# A minibinder on the helix and edge strand of CopZ

The target, the bacterial copper resistance protein CopZ: MKSVLKVEGMSCSHCVDKVEKFIGELDGVSSIDVSLENKTVTVEHDDKVKVDSIKEAIEDAGYDVVG

The starting design, a 94-residue minibinder: QNHNSGLRILIMVIFTDPNGKEKRFLAFIGEDGSFPVIPSTGAKKAPEIKKDLYEVFREIVKSKEYKKVKESKKIKKVAKKYGFKPSVDMEVRQ

Here is the predicted structure of the unmutated complex.
């Protein structure tokens, strides 16, 4: 499964590290791609990972998922 | 919650080629001895590097030498094999 989330507030390369670490801790993630240029986070995952959990991880890292 | 269930080790490995392009990998070492390796930005098409890092992390788990992963000669050997400059960061969660 592939989830693409639009994220505001990611302004630096350190933001990439935090987002990757928080999403990577979810059980069932197989790859992560953070684009500062596109303001997107793309996650490949199994069906155990819920989009809401990905959103929560990004928000815990300190950034806003656009709703 | 994985964050609060016991000792967890998060390892971020960044391999940078001479042109400055990065291949990023995350590894998680859990109390159960699991060590998934997750390719991130730039690393999806590098399964051979993922496999070599998986073997290094398998050895680290067997030896239980988690504290020295940032200075690991084994990770440096993988980077040298593919012509990369390595950067390793580690967080211990408890």
């Amino acid at each position: 499964m592939k989830s693409v989330l639009k994220v505001e507030g990611m302004s630096c390369s350190h933001c990439v590290d935090k987002v990757e670490k928080f999403i990577g801790e979810l059980d069932g993630v197989s790859s992560i791609d953070v684009s500062l240029e596109n303001k997107t986070v793309t996650v490949e995952h199994d069906d155990k990972v819920k989009v809401d959990s990905i959103k929560e991880a990004i928000e815990d890292a300190g950034y806003d998922v656009v709703g | 919650q994985n964050h609060n269930s016991g000792l967890r080790i998060l390892i971020m490995v960044i391999f940078t080629d001479p042109n400055g392009k990065e291949k990023r990998f995350l590894a998680f070492i859990g109390e159960d001895g699991s060590f998934p390796v997750i390719p991130s930005t730039g690393a999806k098409k590098a399964p051979e590097i993922k496999k070599d890092l998986y073997e290094v992390f398998r050895e680290i788990v067997k030896s239980k030498e988690y504290k020295k992963v940032k200075e690991s000669k084994k990770i440096k050997k993988v980077a040298k094999k593919y012509g990369f400059k390595p950067s390793v960061d580690m967080e211990v969660r408890q």

The site on CopZ combined a helix, presenting Asp17, Glu20, Lys21, Gly24 and Glu25, with a strand running from Ser30 to Val34. The binder's third strand paired with that strand, while its first, second and fourth faced the helix. All structures and binding outcomes here were computed, and none was measured.

## The strand pairing and the helix face

Round 1 tried Thr41→Asp and gave a loss in predicted affinity. The threonine, on the binder's third strand, had hydrogen-bonded to the backbone of target Ile32 and Val34. The variant could not be placed reliably, perhaps because its new carboxylate would lie near target Glu20.

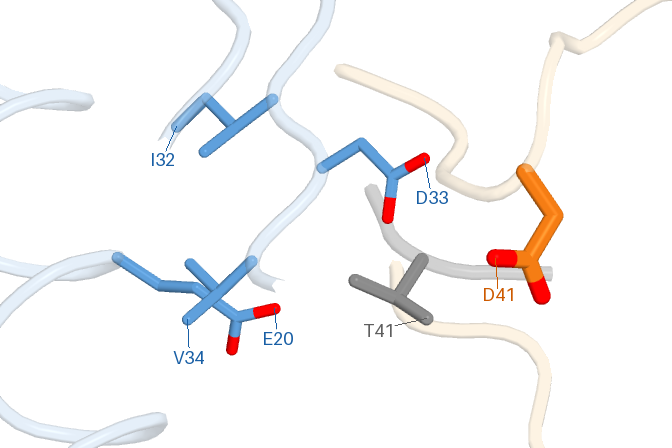
Thr41→Asp overlaid on the earlier pose, with the old side chain gray, the new one orange, and target Glu20, Ile32 and Val34 blue. These views use one predicted model apiece and draw its polar contacts as dashes; only those that persist from model to model count as bonds in the text.

In round 2, Leu26→Phe/Phe28→Arg/Ile38→Ala was computed to be negative for binding against the running best, still the starting design. Binder Leu26 had rested on target Glu20, Phe28 on target Gly24 and Glu25, and Ile38 on target Gly24 and Ser31. No dependable complex emerged, and with three hydrophobic contacts altered together, none could be singled out.

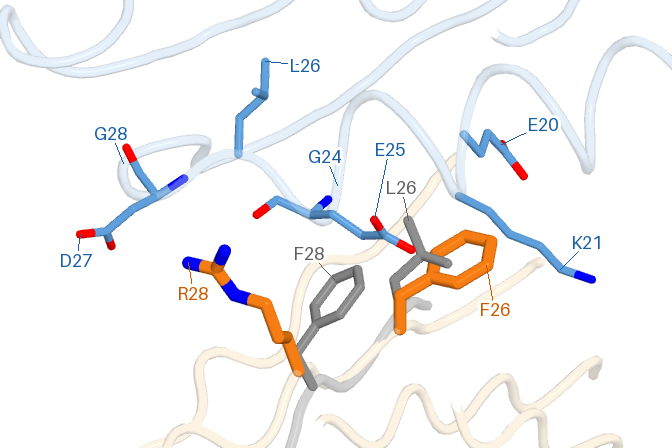
Leu26→Phe/Phe28→Arg overlaid on the earlier pose, near target Glu20, Gly24 and Glu25.

With Met12→Asn in round 3, the binder was predicted to grip CopZ less well. The first-strand methionine had lain against target Asp17 and Lys21. Asparagine is shorter and a poor strand former, either of which might explain why the docking became uncertain.

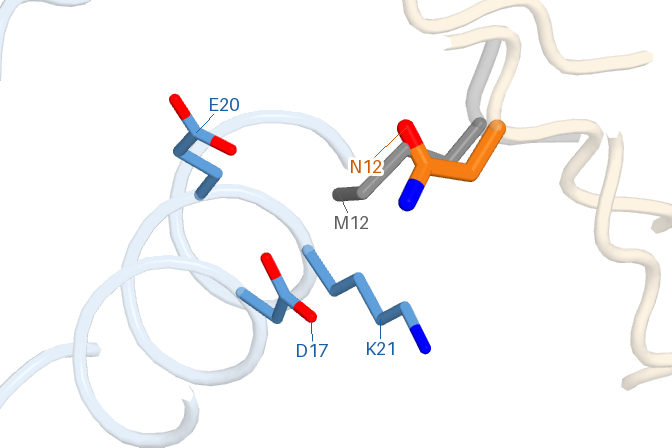
Met12→Asn overlaid on the earlier pose, near target Asp17 and Lys21.

Round 4, Ser40→Ala, brought a gain in predicted affinity. The third-strand serine had hydrogen-bonded to target Glu20 and the backbone of target Ile32. Alanine gave up both bonds but stayed against the glutamate, which gained a hydrogen bond from the backbone of binder Thr41. A small nonpolar group probably let the glutamate settle onto this new partner. The variant became the running best.

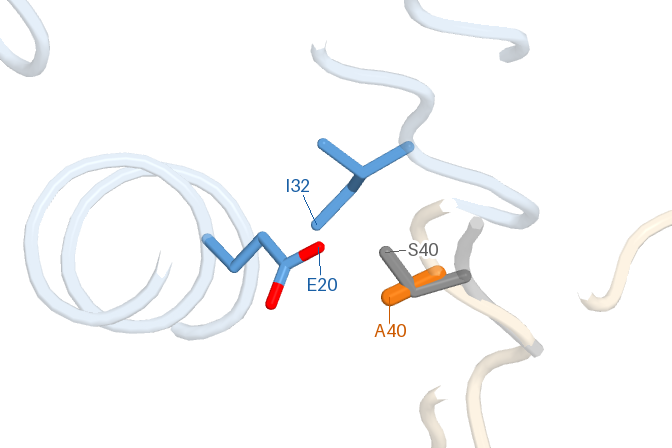
Ser40→Ala beside target Glu20 and Ile32.

## Charges and packing across the sheet

Computed against that design, Arg24→Asn in round 5 was strongly negative for binding. From the second strand, the arginine had formed salt bridges with target Asp17 and Glu20 and leaned on target Val16. A short, neutral amide presumably could not bridge those acids, and no convincing binding mode remained.

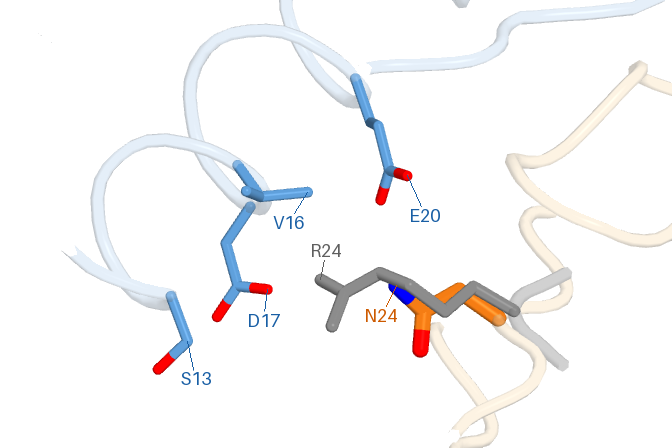
Arg24→Asn overlaid on the earlier pose, near target Val16, Asp17 and Glu20.

With Pro39→Arg in round 6, the modelled grip was far weaker. The proline had shared a main-chain hydrogen bond with target Ile32, and the variant had no settled position. Arginine could accept the same bond, so that contact does not explain the loss; the ring may have helped shape the pairing strand.

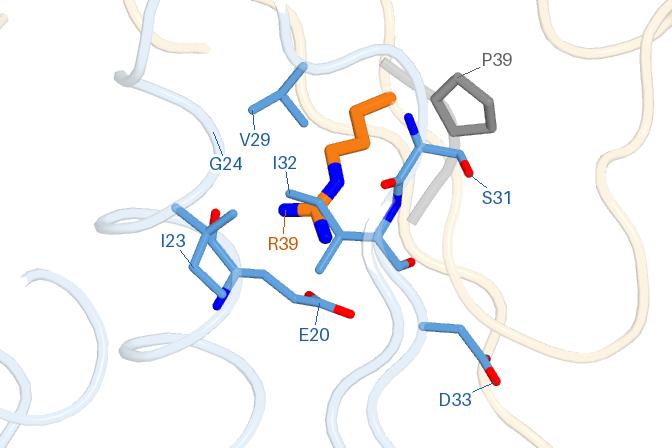
Pro39→Arg overlaid on the earlier pose, near target Ser31 and Ile32.

Round 7, Glu91→Pro, produced a large loss in predicted affinity. The glutamate had formed a salt bridge with target Lys21. Proline removed the charge and probably distorted the fourth strand as well, leaving the complex poorly defined.

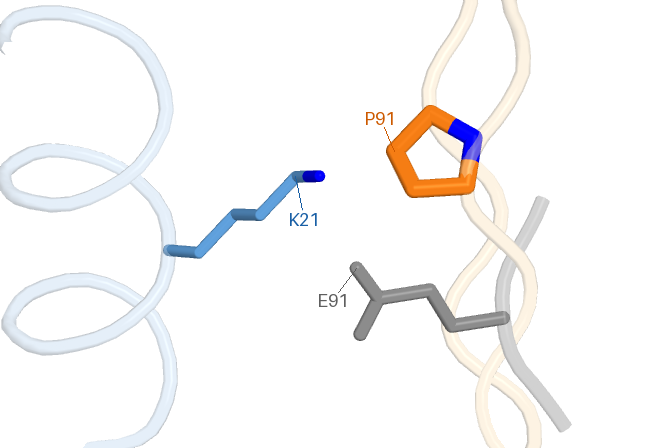
Glu91→Pro overlaid on the earlier pose, near target Lys21.

In round 8, Met12→Gln was computed to be about neutral for binding, and the running best kept methionine. Glutamine only grazed target Asp17 and Lys21, where methionine had made firm contact. Close packing thus seemed dispensable here, and glutamine's greater length or better fit to a strand may have set it apart from asparagine.

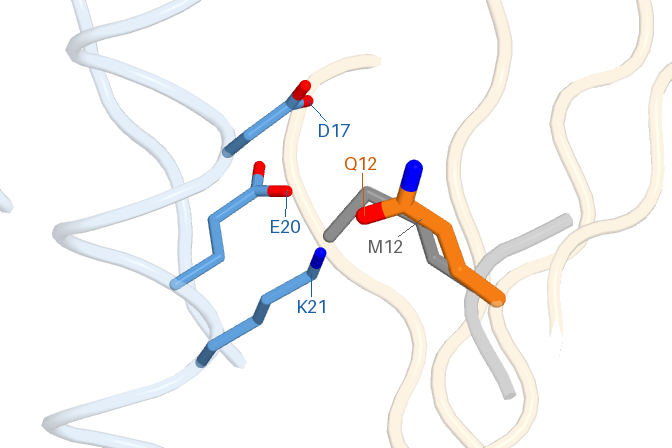
Met12→Gln beside target Asp17, Glu20 and Lys21.

With Ile38→Ser in round 9, the binder was expected to hold CopZ far less well. The isoleucine had covered target Gly24, Ser31 and Ile32, spanning helix and strand. Glycine leaves a hollow in a helix surface that serine was probably too small and polar to fill, and the variant found no reliable seat.

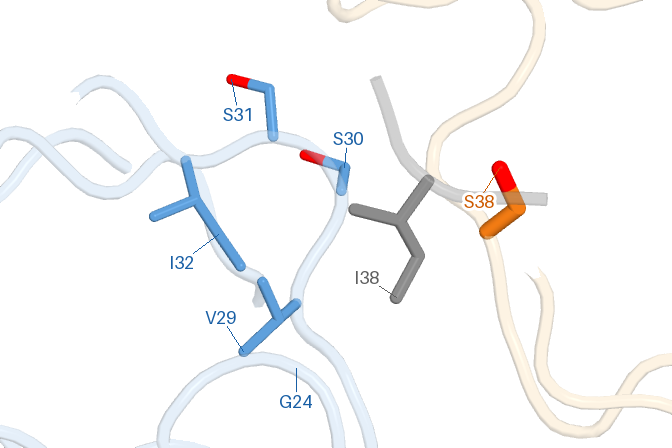
Ile38→Ser overlaid on the earlier pose, near target Gly24, Ser31 and Ile32.

Round 10, Leu26→Tyr, led to a steep drop in predicted affinity. The second-strand leucine had sat against target Glu20. The new arrangement was too uncertain to read, but a bulky ring may not fit between sheet and helix here.

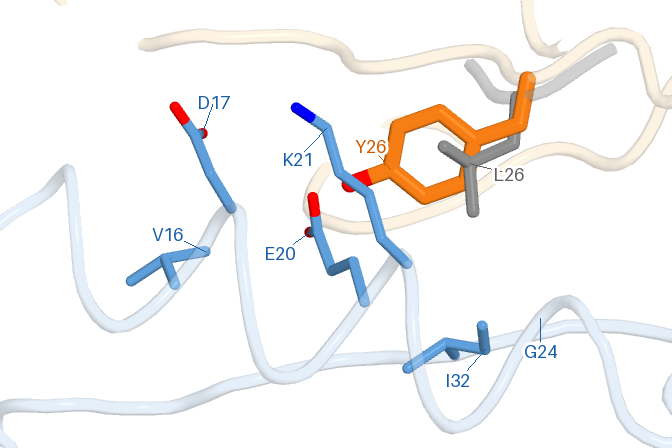
Leu26→Tyr overlaid on the earlier pose, near target Glu20 and Lys21.

## The third strand and its surroundings

Computed against the running best, Ile14→Tyr/Thr41→Trp/Lys44→Arg in round 11 was strongly negative for binding. Binder Ile14 had made no lasting contact, while Lys44, in a loop, had paired with target Glu44 near the like charge of target Lys2. Binder Thr41 had hydrogen-bonded to target Glu20, Ile32 and Val34. Tryptophan could have crowded that network, although three substitutions and an unresolved complex left the cause open.

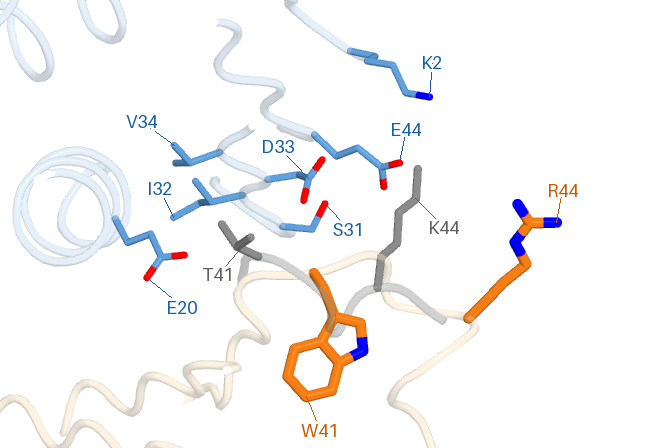
Thr41→Trp/Lys44→Arg overlaid on the earlier pose, near target Lys2, Glu20, Ile32 and Glu44.

With Gln1→Ser/Phe28→Val/Thr41→Ser in round 12, the binder was predicted to grip far better. Its first residue made no steady contact before or after, and Ser41 kept all the threonine's hydrogen bonds. Val28 merely brushed target Gly24, where phenylalanine had covered both Gly24 and Glu25.

Elsewhere, binder Arg8 gained a hydrogen bond to the backbone of target Glu25 and a salt bridge with target Asp27, and binder Leu10 settled against that glutamate. Binder Met12 and Leu26 lost contact with target Asp17 and Glu20, respectively. Removing the ring may have let the first strand approach the end of the helix, but no substitution was tested alone. All three joined Ala40 in the new running best.

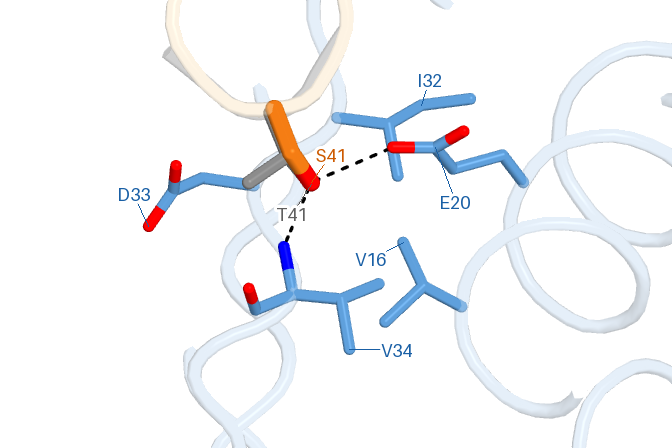
Thr41→Ser beside target Glu20, Ile32 and Val34.

Round 13, Arg24→Ala/Ala40→Asp/Arg93→Tyr, caused a large loss in predicted affinity. Binder Arg24 had bridged target Asp17 and Glu20, Arg93 had paired with target Glu25, and Ala40 had touched target Glu20. Removing two positive charges and adding a negative one probably suited this acidic helix poorly, and no trustworthy placement resulted.

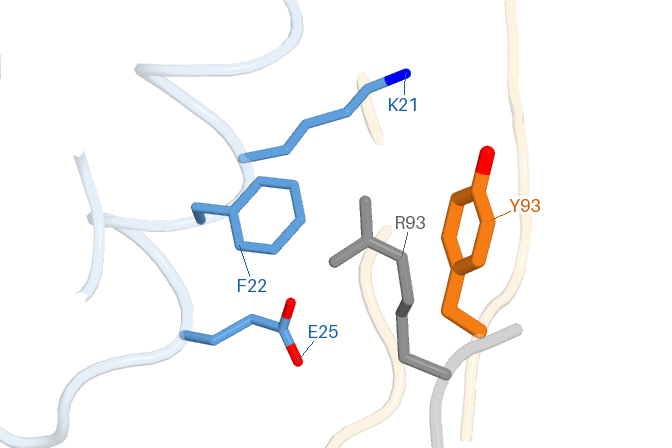
Arg93→Tyr overlaid on the earlier pose, near target Lys21, Phe22 and Glu25.

In round 14, the computed effect of Asp17→Leu/Ala40→Val/Lys44→Ser on binding was strongly negative. The binder's own position 17 had no steady partner either way. Val40 reached target Ile32 as well as Glu20, while Ser44 gave up the salt bridge to target Glu44. Binder Arg8 also lost its bridge to target Asp17's more distant fellow acid, Asp27, and binder Met12 and Arg24 no longer pressed against target Glu20. Valine may have wedged the surfaces apart, though the missing lysine could matter too.

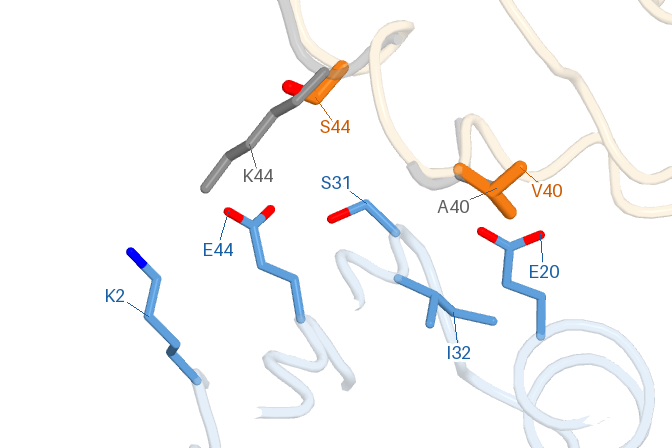
Ala40→Val/Lys44→Ser beside target Glu20, Ile32 and Glu44.

## Along the helix and the loop beyond it

With Arg8→Gln in round 15, the predicted grip weakened. The arginine had held the backbone of target Glu25 and the carboxylate of target Asp27, whereas glutamine scarcely reached the glutamate. This suggested that the contacts acquired in round 12 contributed, and depended on a long, positive side chain.

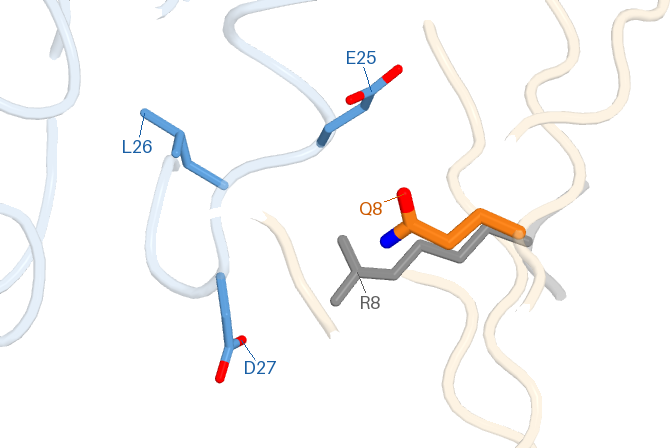
Arg8→Gln beside target Glu25, Leu26 and Asp27.

Round 16, Leu26→Glu/Lys44→Ile/Glu91→Tyr, sharply lowered predicted affinity. In the running best, Leu26 and Glu91 both lay against target Lys21, the latter in a salt bridge, and binder Lys44 paired with target Glu44. The variant's orientation was unclear; losing those charge pairs and burying an acid by an acidic helix were both plausible causes.

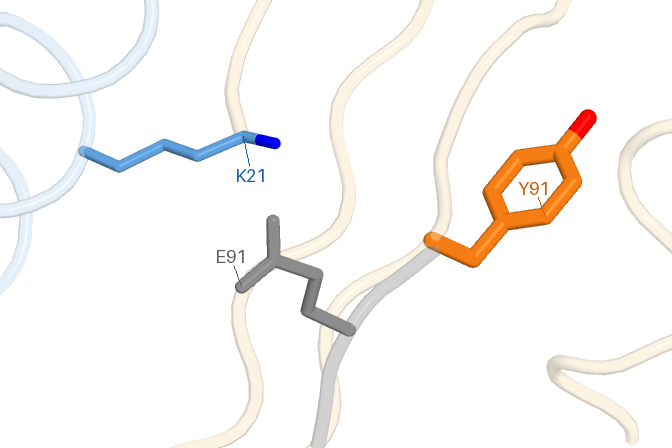
Glu91→Tyr overlaid on the earlier pose, near target Lys21.

Computed against the running best, Arg8→His/Pro39→Phe/Arg93→His in round 17 was heavily negative for binding. The arginines had paired with target Asp27 and Glu25, and the proline with the backbone of target Ile32. No well-defined complex formed. Histidine is shorter than arginine and mostly uncharged, and the result agreed with the single substitutions at binder positions 8 and 39.

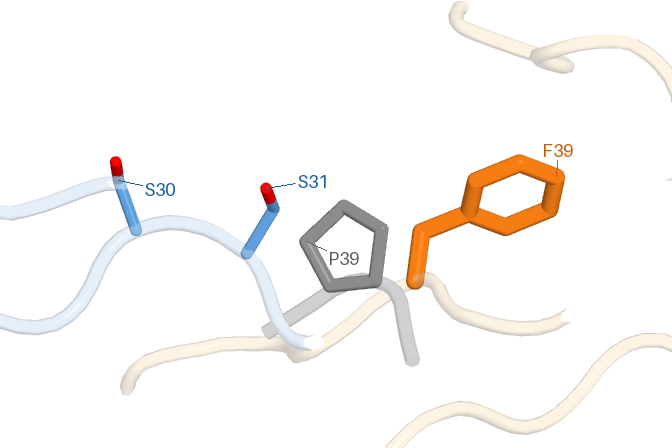
Pro39→Phe overlaid on the earlier pose, near target Ser30 and Ser31.

With Ala40→Ser in round 18, the binder was predicted to grip far worse. Alanine had nestled against target Glu20, and restoring the hydroxyl left the binder without a reliable position. This reversal supported round 4: serine may compete with binder residue 41 for that glutamate.

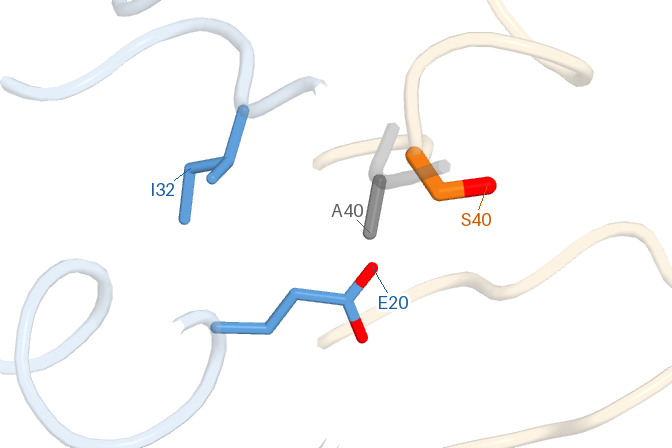
Ala40→Ser overlaid on the earlier pose, near target Glu20 and Ile32.

## The whole interface

The overall best was the round 12 design, carrying Gln1→Ser/Phe28→Val/Ser40→Ala/Thr41→Ser. It ranked far above the start in predicted binding, with a confidently modelled interface.

Its sequence: SNHNSGLRILIMVIFTDPNGKEKRFLAVIGEDGSFPVIPASGAKKAPEIKKDLYEVFREIVKSKEYKKVKESKKIKKVAKKYGFKPSVDMEVRQ

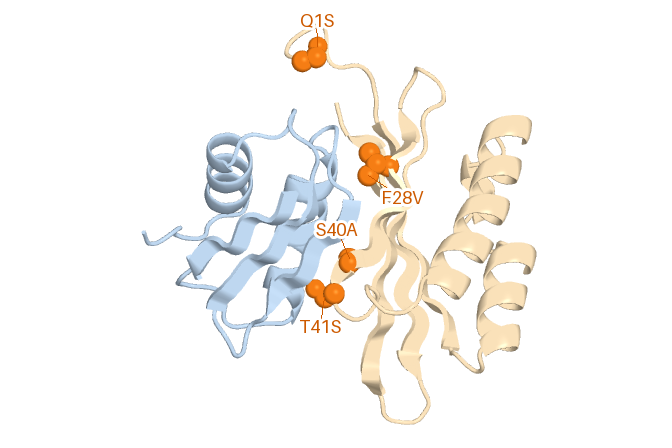
The final complex, with CopZ pale blue, the binder pale orange, and side chains that differ from the start as orange spheres.

The predictions favored a binder strand paired with target Ile32 and Val34, with a branched hydrophobic Ile38 over target Gly24, followed by proline at 39, alanine at 40 and a small hydroxyl residue at 41. Facing the helix, they favored leucine at binder position 26 and a long, flexible methionine or glutamine at 12. Valine at 28 and serine at 41 were supported only as part of a combination.

Around this core, they favored complementary charges: binder Arg24 for target Asp17 and Glu20, Arg8 for target Asp27, and Glu91 for target Lys21. Binder Asp89, Arg93 and Lys44 added bridges to target Lys21, Glu25 and Glu44, respectively, though none was tested alone. The models argued against removing these charge pairs, putting proline in the fourth strand, adding an aromatic ring at binder position 26, or crowding target Glu20 with acids, bulky side chains or a hydroxyl at binder position 40.